Researcher: The target is the cell division protein DivIVA from Bacillales, with sequence: MEKKYFTVEEANNLLPELKRELAALKRLKIQFSEHYDQIEQHKKTLLYRHKTKVDEDIIFKKEARMEFMEMEAQTFILNLKALGVEIKNVDAGLIDFPARINDQEVLLCWKEGEEEVSFYHSHKGGFSTREPIQKLMKESDEG

The starting minibinder is: MKRKYTDEELDEIARRALEERGLGSSPEQAAVAKEILKQALEDDDDDDDDEERSLRYKVAYAAFMALFKYVN

A model of the two together, with the target as the first chain:
């Protein structure tokens, strides 16, 4: 697979699509969790009454729906990976963009809720060690 | 009576679930999936003779939820 390097402009251009995809994944996670909870709640009522064939059918269908939702989520994740981004944490909305600036390989770093891509970190670092992109550009101008 | 799983059995089940789904074998994701599965099994008081089906959907739940924490 060919490695994609992003400019800051290219990364920013992807943000509307990334925001939509992350939102869709989070909605799917909520739906999946709701189905799981509904199955567990349904089974708990069966501790107090006889299980019928209707109960079995309802539970079976919800279990099948969960498997379908899982496949749907995998498709979203694969599509995002095909864009060349690195998804670090879907829940936190942490996305890294491989970049090469002044012959340095870095990761542009964006967290959901931020208006634009404004930070970077090294491959050995992460969100907690990220720095403003201006520092990297200033360092280049001074060198 | 519900079956108790050893720690090693849970490790293998979680790892295999991620592999079958094409999610790879990241130690971090496997550990998250294992913990979620363990909790789901501890909460299960079902005396259902469909133990294999019950396990399957809990495994799917654990693998799916692990996906959101450690995708890379």
């Amino acid at each position: 697979m060919e490695k994609k390097y992003f400019t800051v402009e290219e990364a920013n251009n992807l943000l509307p699509e990334l925001k939509r995809e992350l939102a869709a994944l989070k909605r799917l996670k909520i739906q999946f969790s709701e189905h799981y909870d509904q199955i567990e709640q349904h089974k708990k009522t069966l501790l107090y009454r006889h299980k019928t064939k209707v109960d079995e059918d309802i539970i079976f269908k919800k279990e099948a729906r969960m498997e379908f939702m899982e496949m749907e989520a995998q498709t979203f994740i694969l599509n995002l990976k095909a864009l060349g981004v690195e998804i670090k944490n879907v829940d936190a909305g942490l996305i890294d963009f491989p970049a090469r600036i002044n012959d340095q390989e870095v990761l542009l770093c964006w967290k959901e809720g931020e208006e634009e891509v404004s930070f970077y970190h090294s491959h050995k670092g992460g969100f907690s060690t990220r720095e403003p992109i201006q520092k990297l550009m200033k360092e280049s101008d001074e060198g | 009576m519900k079956r108790k799983y050893t720690d090693e059995e849970l490790d293998e089940i979680a790892r295999r679930a991620l592999e079958e789904r094409g999610l790879g074998s990241s130690p971090e994701q496997a550990a998250v999936a294992k913990e979620i599965l363990k909790q789901a099994l501890e909460d299960d008081d079902d005396d259902d003779d469909d133990e294999e089906r019950s396990l399957r959907y809990k495994v799917a739940y654990a693998a799916f939820m692990a996906l959101f924490k450690y995708v890379n």

Modeller: All structures and binding outcomes here are computed, not measured.

Researcher: The first design makes the binder substitutions R21->K, D48->N and A60->I. R21 in helix 1 forms a salt bridge with target E70, loop residue D48 forms one with target K51, and A60 in helix 3 grazes target F32 and E70. What happens?

Modeller: Predicted binding is about the same, so the starting design remains the template for further substitutions. Lysine preserves the E70 bridge, N48 loses its partner, and I60 rests against target F32 and E67. The gain and loss may cancel.

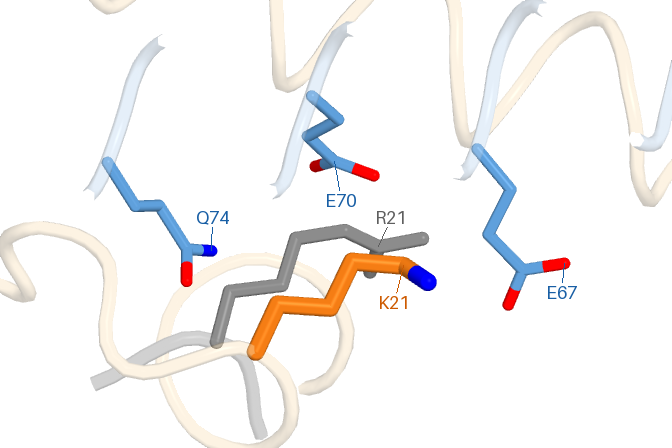
R21->K near target E67, E70 and Q74, with the old side chain gray, the new one orange and target residues blue. The close-ups each come from a single predicted structure, whose polar contacts are dashed; the text counts only contacts that most of the models share.

Researcher: What about A60->Y, Y61->I and V71->E? Beside the small A60, binder Y61 lies against target F32 and Y36, while V71 in the tail meets target I77 and I87.

Modeller: This design is predicted to bind far more weakly, and no reliable pose emerges. Crowding at 60, losing the ring at 61 or placing a charge beside two isoleucines could each contribute.

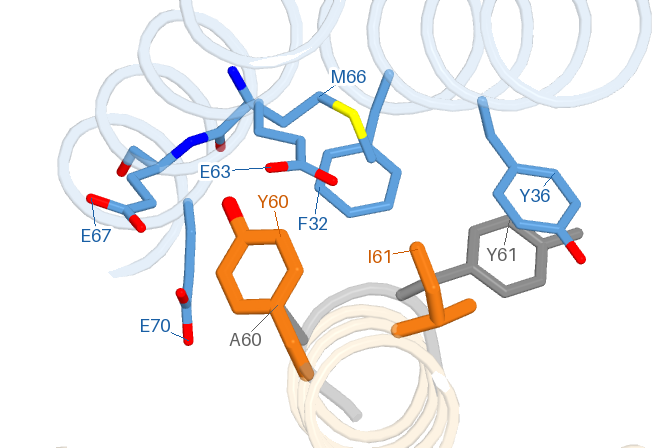
Y61->I and A60->Y near target F32, Y36 and E70.

Researcher: And Y57->L with V71->P? Y57 in helix 3 contacts target Y36, I39, K43, E63 and M66 and hydrogen-bonds to E40. V71 sits on target I77 and I87.

Modeller: The pair is predicted to bind more tightly and becomes the template. L57 keeps the hydrophobic partners, target Y36, I39 and M66. P71 retains both isoleucines, adds target V90 and hydrogen-bonds through its backbone to target K81. Leucine may suit the nonpolar patch and proline may steady the tail, but their effects cannot be separated.

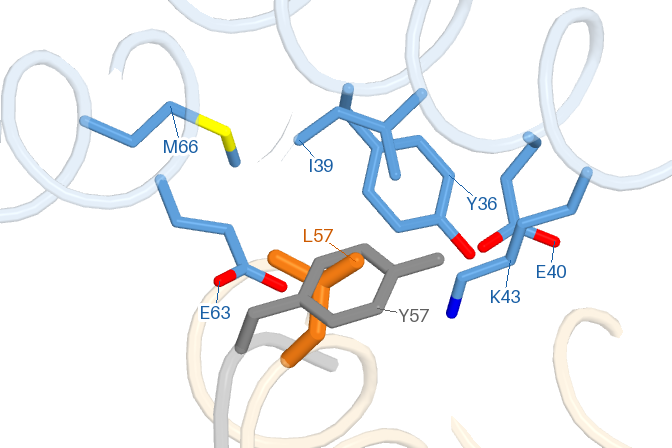
Y57->L among target Y36, I39, E40 and M66.

Researcher: How do L41->V, V59->T and F68->Y fare? L41 in helix 2 and V59 in helix 3 have no lasting target contact. F68, late in helix 3, touches target L25, K29, A73 and V90, with backbone hydrogen bonds to V90 and D91.

Modeller: The design is predicted to bind more tightly, and all three substitutions join the template. Y68 keeps those contacts and adds a hydrogen bond to the backbone of target L25. Its hydroxyl is a plausible cause, though the other substitutions could act through the binder's fold.

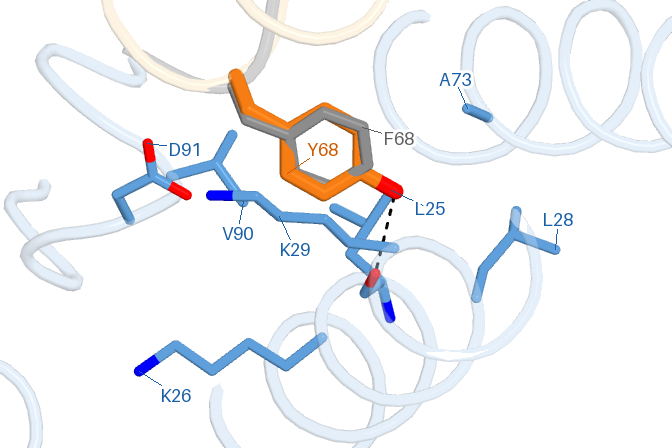
F68->Y beside target L25, K29, A73 and V90.

Researcher: Next come M65->Y and K69->H in helix 3. M65 leans on target K29, and K69 only brushes target K88, N89 and D91.

Modeller: Much weaker binding is predicted. Y65 finds no stable partner, and H69 just skims target D91. Binder K58 loses its salt bridge to target E40, and binder Y68 its hydrogen bond to target L25, suggesting that the helix shifts.

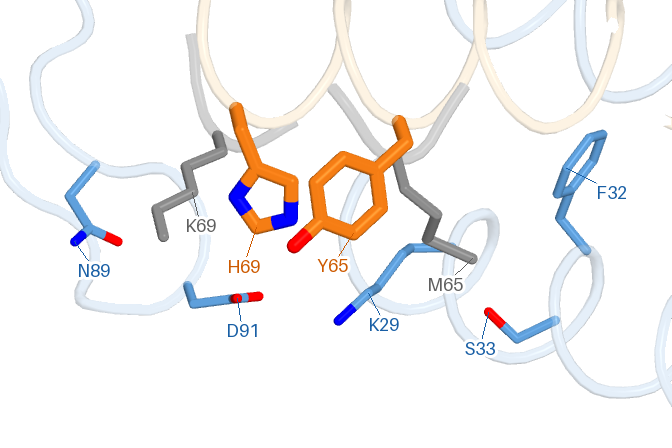
M65->Y and K69->H near target K29, S33 and D91.

Researcher: What of E42->D with Y68->F? E42 in helix 2 has no regular target partner, while Y68 hydrogen-bonds to target L25.

Modeller: This one is predicted to bind more weakly. D42 also lacks a partner, and F68 keeps most of the packing but cannot make that hydrogen bond. This supports a role for the hydroxyl without isolating it.

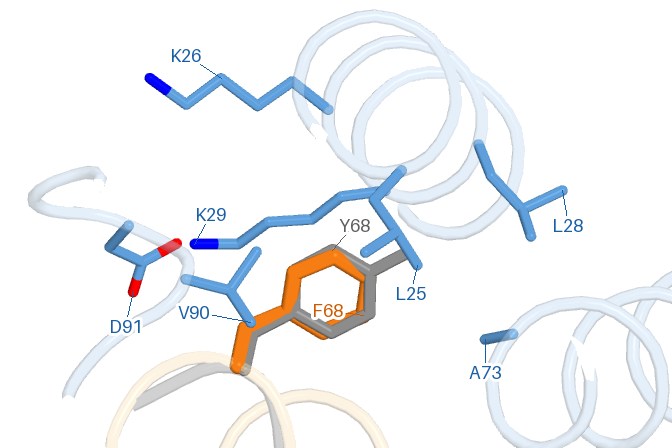
Y68->F beside target L25, K29 and V90.

Researcher: Consider D46->V, K58->H and F64->R. Loop residue D46 grazes target K43 and L47, K58 pairs with target E40, and F64, midway along helix 3, nestles among target K29, F32, E70 and A73.

Modeller: Predicted binding drops sharply, with no dependable placement of the binder. Arginine probably suits the phenyl ring's site poorly, and histidine, mostly neutral, is unlikely to maintain the salt bridge.

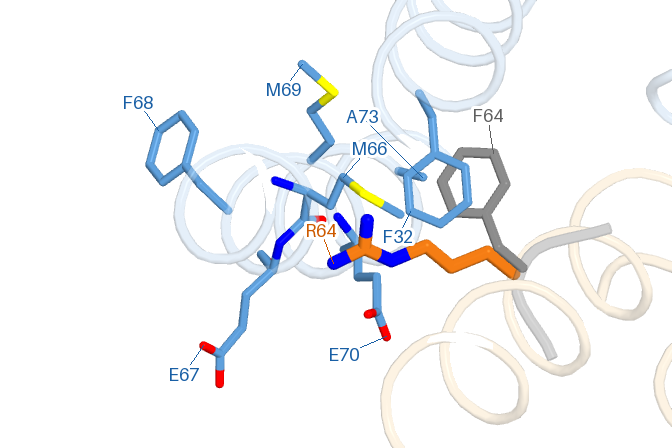
F64->R overlaid on the template's pose, near target F32, E70 and A73.

Researcher: And L57->W with P71->R? L57 sits on target Y36, I39 and M66, and P71 against target I77 and the stretch from I87 to V90.

Modeller: The design is expected to bind much more weakly, and its pose is uncertain. Tryptophan may be too bulky, while arginine brings charge and flexibility where a compact ring fits.

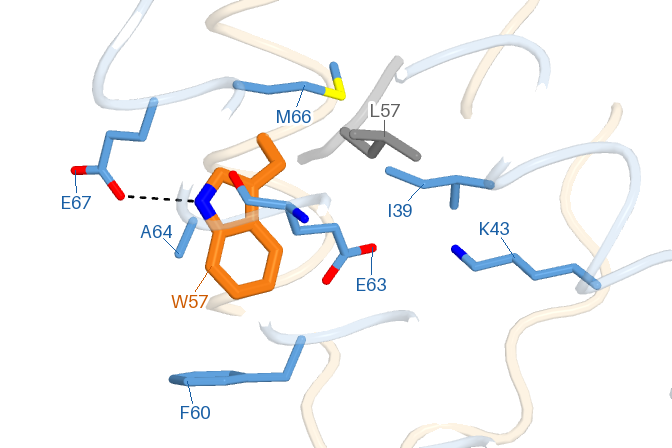
L57->W near target I39, K43, E63 and M66.

Researcher: What do D46->P, A60->L and K69->F do? All three original residues make only glancing contacts, near target K43, F32 and D91 respectively.

Modeller: They leave predicted binding essentially unchanged, and the template stays. P46 has no steady partner, L60 contacts target F32, M66, E67 and E70, and F69 reaches target L25, K29 and V90. However, binder Y68 loses target L25 and binder L67 loses target I77, so the new packing may merely replace the old.

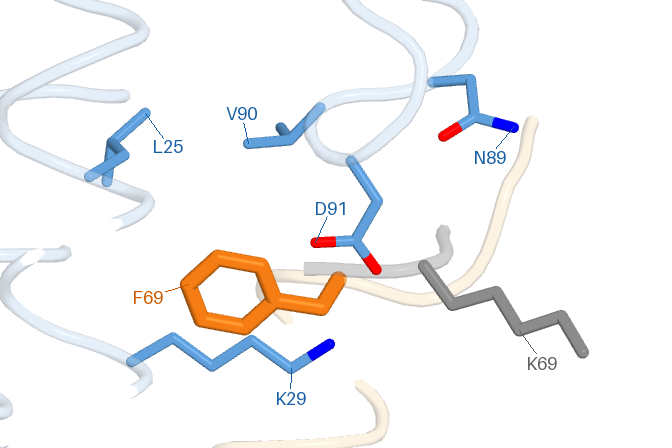
K69->F near target L25, K29 and V90.

Researcher: How about D49->V and F64->W? Loop residue D49 has no consistent target contact, and F64 occupies the site by target K29 and F32.

Modeller: Together they are predicted to weaken binding greatly. V49 stays unengaged. W64 hydrogen-bonds to target E70 and touches A73 and I77, but leaves K29 and F32, and binder Y68 loses contacts too. The larger ring seems to sit differently and disturb its neighbors.

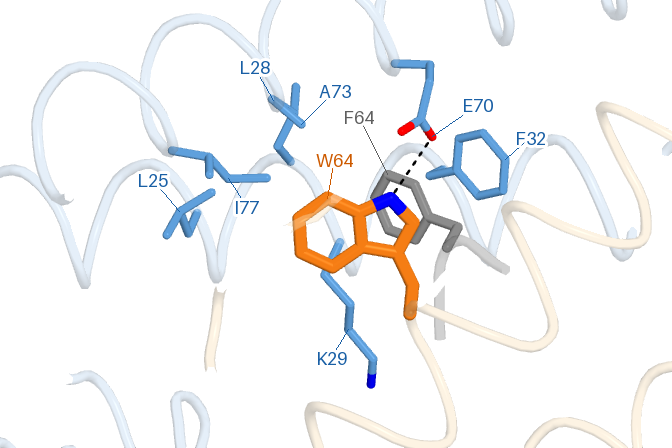
F64->W among target K29, F32, E70 and I77.

Researcher: Take L57->R with Y68->F. L57 covers the hydrophobic patch around target I39, and Y68 offers its hydroxyl to target L25.

Modeller: That design is predicted to bind more weakly. R57 forms salt bridges with target E40 and E63, but gives up M66 and approaches the positive K43. F68 lacks the hydroxyl's bond. The new bridges apparently fail to cover these costs.

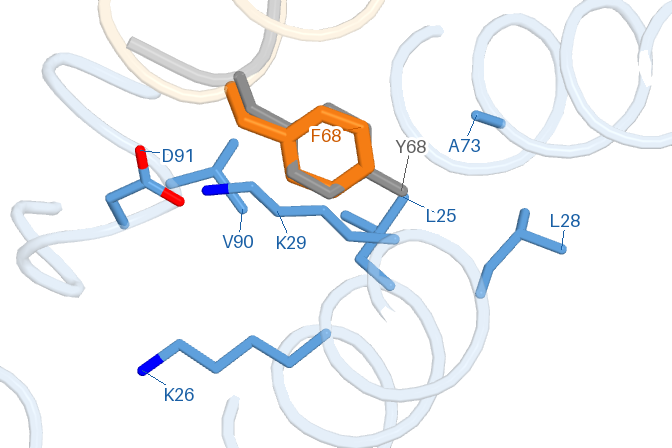
Y68->F near target L25, A73 and V90.

Researcher: What happens with R21->K and L57->K? R21 pairs with target E70, and L57 contacts target Y36, I39 and M66.

Modeller: The prediction is far weaker binding. K21 holds its bridge, but K57 abandons the patch for target E63 and E67, and binder K58 loses target E40. Since R21->K also appears in a design with unchanged predicted binding, position 57 is the likelier cause.

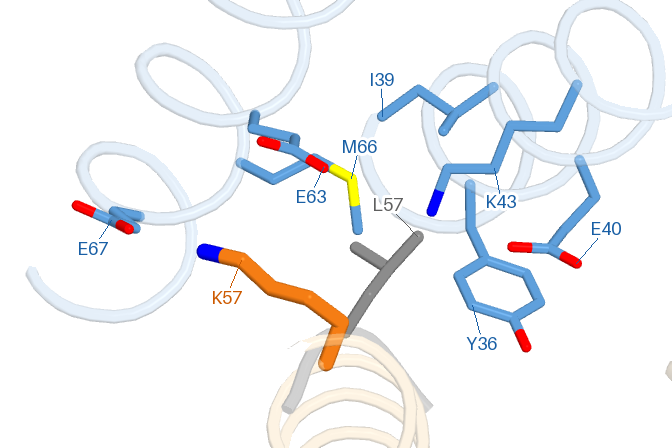
L57->K among target Y36, I39, E63 and E67.

Researcher: And Y68->L with N72->I? Y68 spans target L25, K29, A73, V90 and D91, while the terminal N72 hydrogen-bonds to the backbone of target I87.

Modeller: This version is expected to bind more weakly. L68 reaches only target L25 and K29, and the backbone bonds to V90 and D91 disappear. I72 trades its hydrogen bond for packing against target K81 and I87. An aromatic ring at 68 may be needed to link the target's helix and loop.

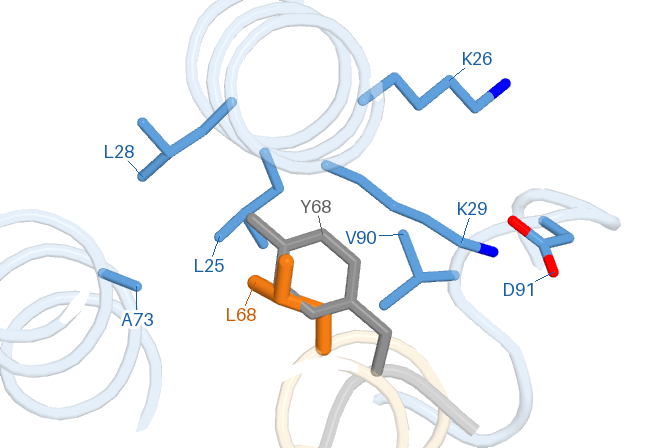
Y68->L beside target L25, K29, V90 and D91.

Researcher: Next are D46->Q, A60->L and M65->P. D46 lightly touches target K43 and L47, A60 skims target F32 and E70, and M65 rests on target K29.

Modeller: Computed binding is much weaker, with no trustworthy pose. Proline probably disrupts helix 3, because it cannot donate a backbone hydrogen bond. A60->L appears tolerated in another combination, making it a less likely cause.

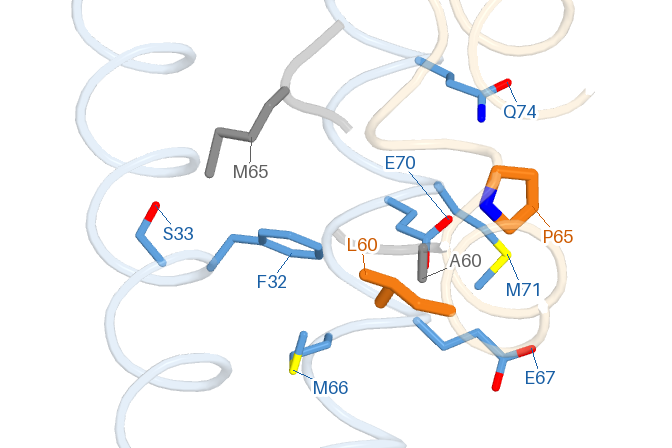
A60->L and M65->P overlaid on the template's pose, near target F32, S33 and E70.

Researcher: What about D46->Q, R53->A and F64->Q? D46 lies at the rim, R53 in helix 3 bridges to target E56 and E63, and F64 meets target K29, F32, E70 and A73.

Modeller: The design is predicted to bind far more weakly, and its contacts cannot be assigned reliably. Removing both salt bridges and an aromatic anchor probably loosens the helix in two places.

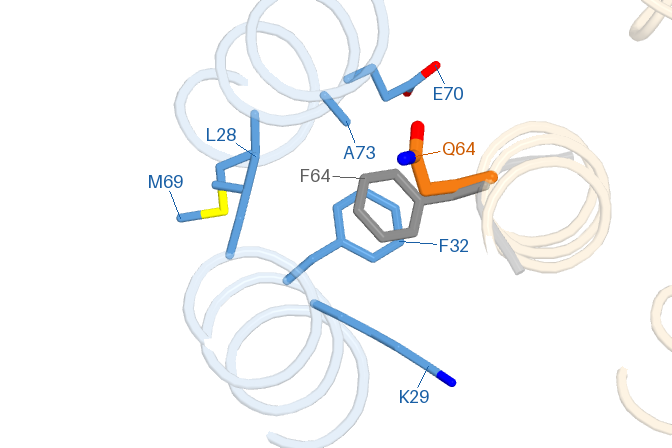
F64->Q overlaid on the template's pose, near target K29, F32 and A73.

Researcher: How do D49->Y, L67->Y and P71->A compare? D49 lacks a steady partner, L67 in helix 3 touches target I77, and P71 lies across target I77 and I87 through V90.

Modeller: Predicted binding falls a long way. Y49 gains target K43, L46, K51 and I59, and Y67 adds target V90. A71 makes a backbone bond with target K88 but packs only against I87 and K88. Losing proline's fit or adding bulk at 67 may outweigh the gains.

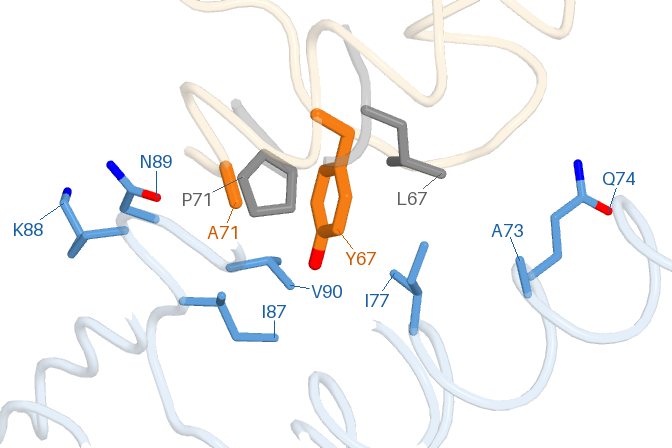
P71->A and L67->Y near target I77, I87, K88 and V90.

Researcher: And L67->F with N72->D? L67 contacts target I77, and N72 bonds to the backbone of target I87.

Modeller: This pair is predicted to bind much more weakly. F67 touches target I77 and I87, D72 loses the hydrogen bond, and binder Y68 loses its backbone bonds to target V90 and D91. The larger ring might lift the helix end away, though the new charge could also matter.

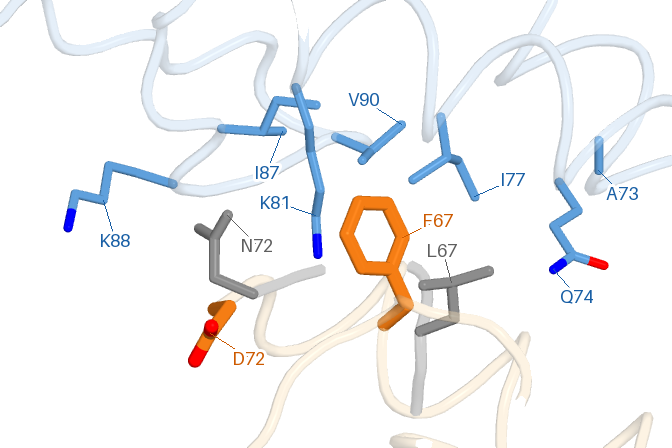
L67->F and N72->D near target I77, K81 and I87.

Researcher: Consider D46->M and F64->Y. D46 brushes target K43 and L47, and F64 sits among target K29, F32, E70 and A73.

Modeller: A large loss of binding is predicted. M46 settles against target L47, Y64 loses target K29, and binder Y68 and P71 also shed contacts. The site at 64 may have little room even for a hydroxyl, although M46 could share responsibility.

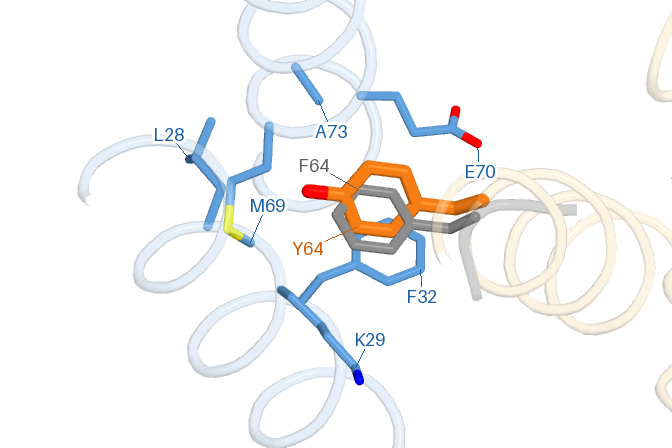
F64->Y among target K29, F32, E70 and A73.

Researcher: What about D46->R with Y68->F? D46 lies near target K43 and L47, and Y68 hydrogen-bonds to target L25.

Modeller: The design is predicted to bind far more weakly. R46 presses against target K43, K44 and L47, bringing positive charges together, and F68 loses the hydroxyl's bond. Repulsion may explain why this fares worse than the other Y68->F designs.

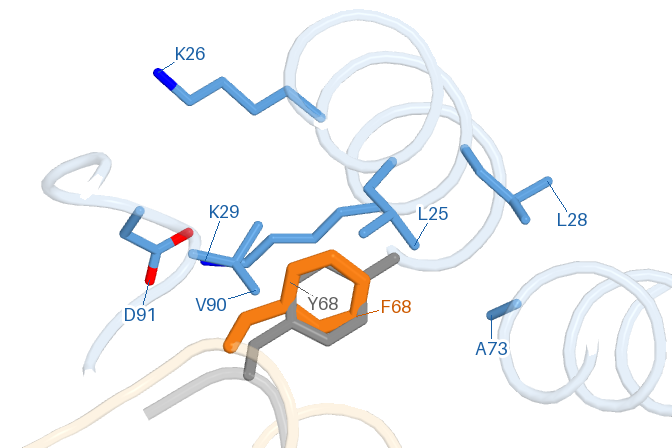
Y68->F beside target L25, K29, V90 and D91.

Researcher: Which design comes out best overall?

Modeller: The template carrying L41->V, Y57->L, V59->T, F68->Y and V71->P, which is predicted to bind far more tightly than the starting design. Its sequence is: MKRKYTDEELDEIARRALEERGLGSSPEQAAVAKEILKQAVEDDDDDDDDEERSLRLKTAYAAFMALYKYPN

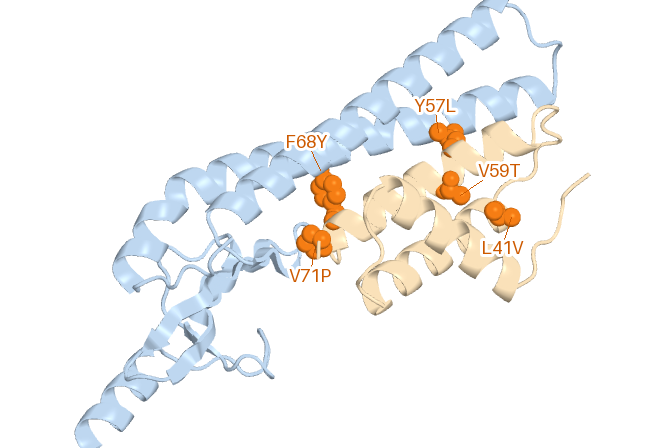
The whole final complex, with the target pale blue, the binder pale orange and side chains that differ from the start as orange spheres.

Researcher: What does this target want from a binder?

Modeller: The predictions favor closely fitting, mostly hydrophobic side chains along helix 3 and the tail. That means leucine at 57 against target Y36, I39 and M66, tyrosine at 61 against F32 and Y36, and phenylalanine at 64 between F32 and A73. Methionine at 65 and leucine at 67 cover target K29 and I77. Tyrosine at 68 links target L25 to the V90 loop, while proline at 71 and asparagine at 72 hold the target's I87 strand. Around this core, binder R21, R53 and K58 meet target glutamates, and an acidic binder loop faces target K43.

Because substitutions come in groups, individual preferences are inferences. Still, the predictions argue against replacing binder F64, even with another aromatic, enlarging 65 or 67, putting proline inside helix 3, or adding positive charge at 46, 57 or 71. Extra contacts appear to offer little when they displace existing ones.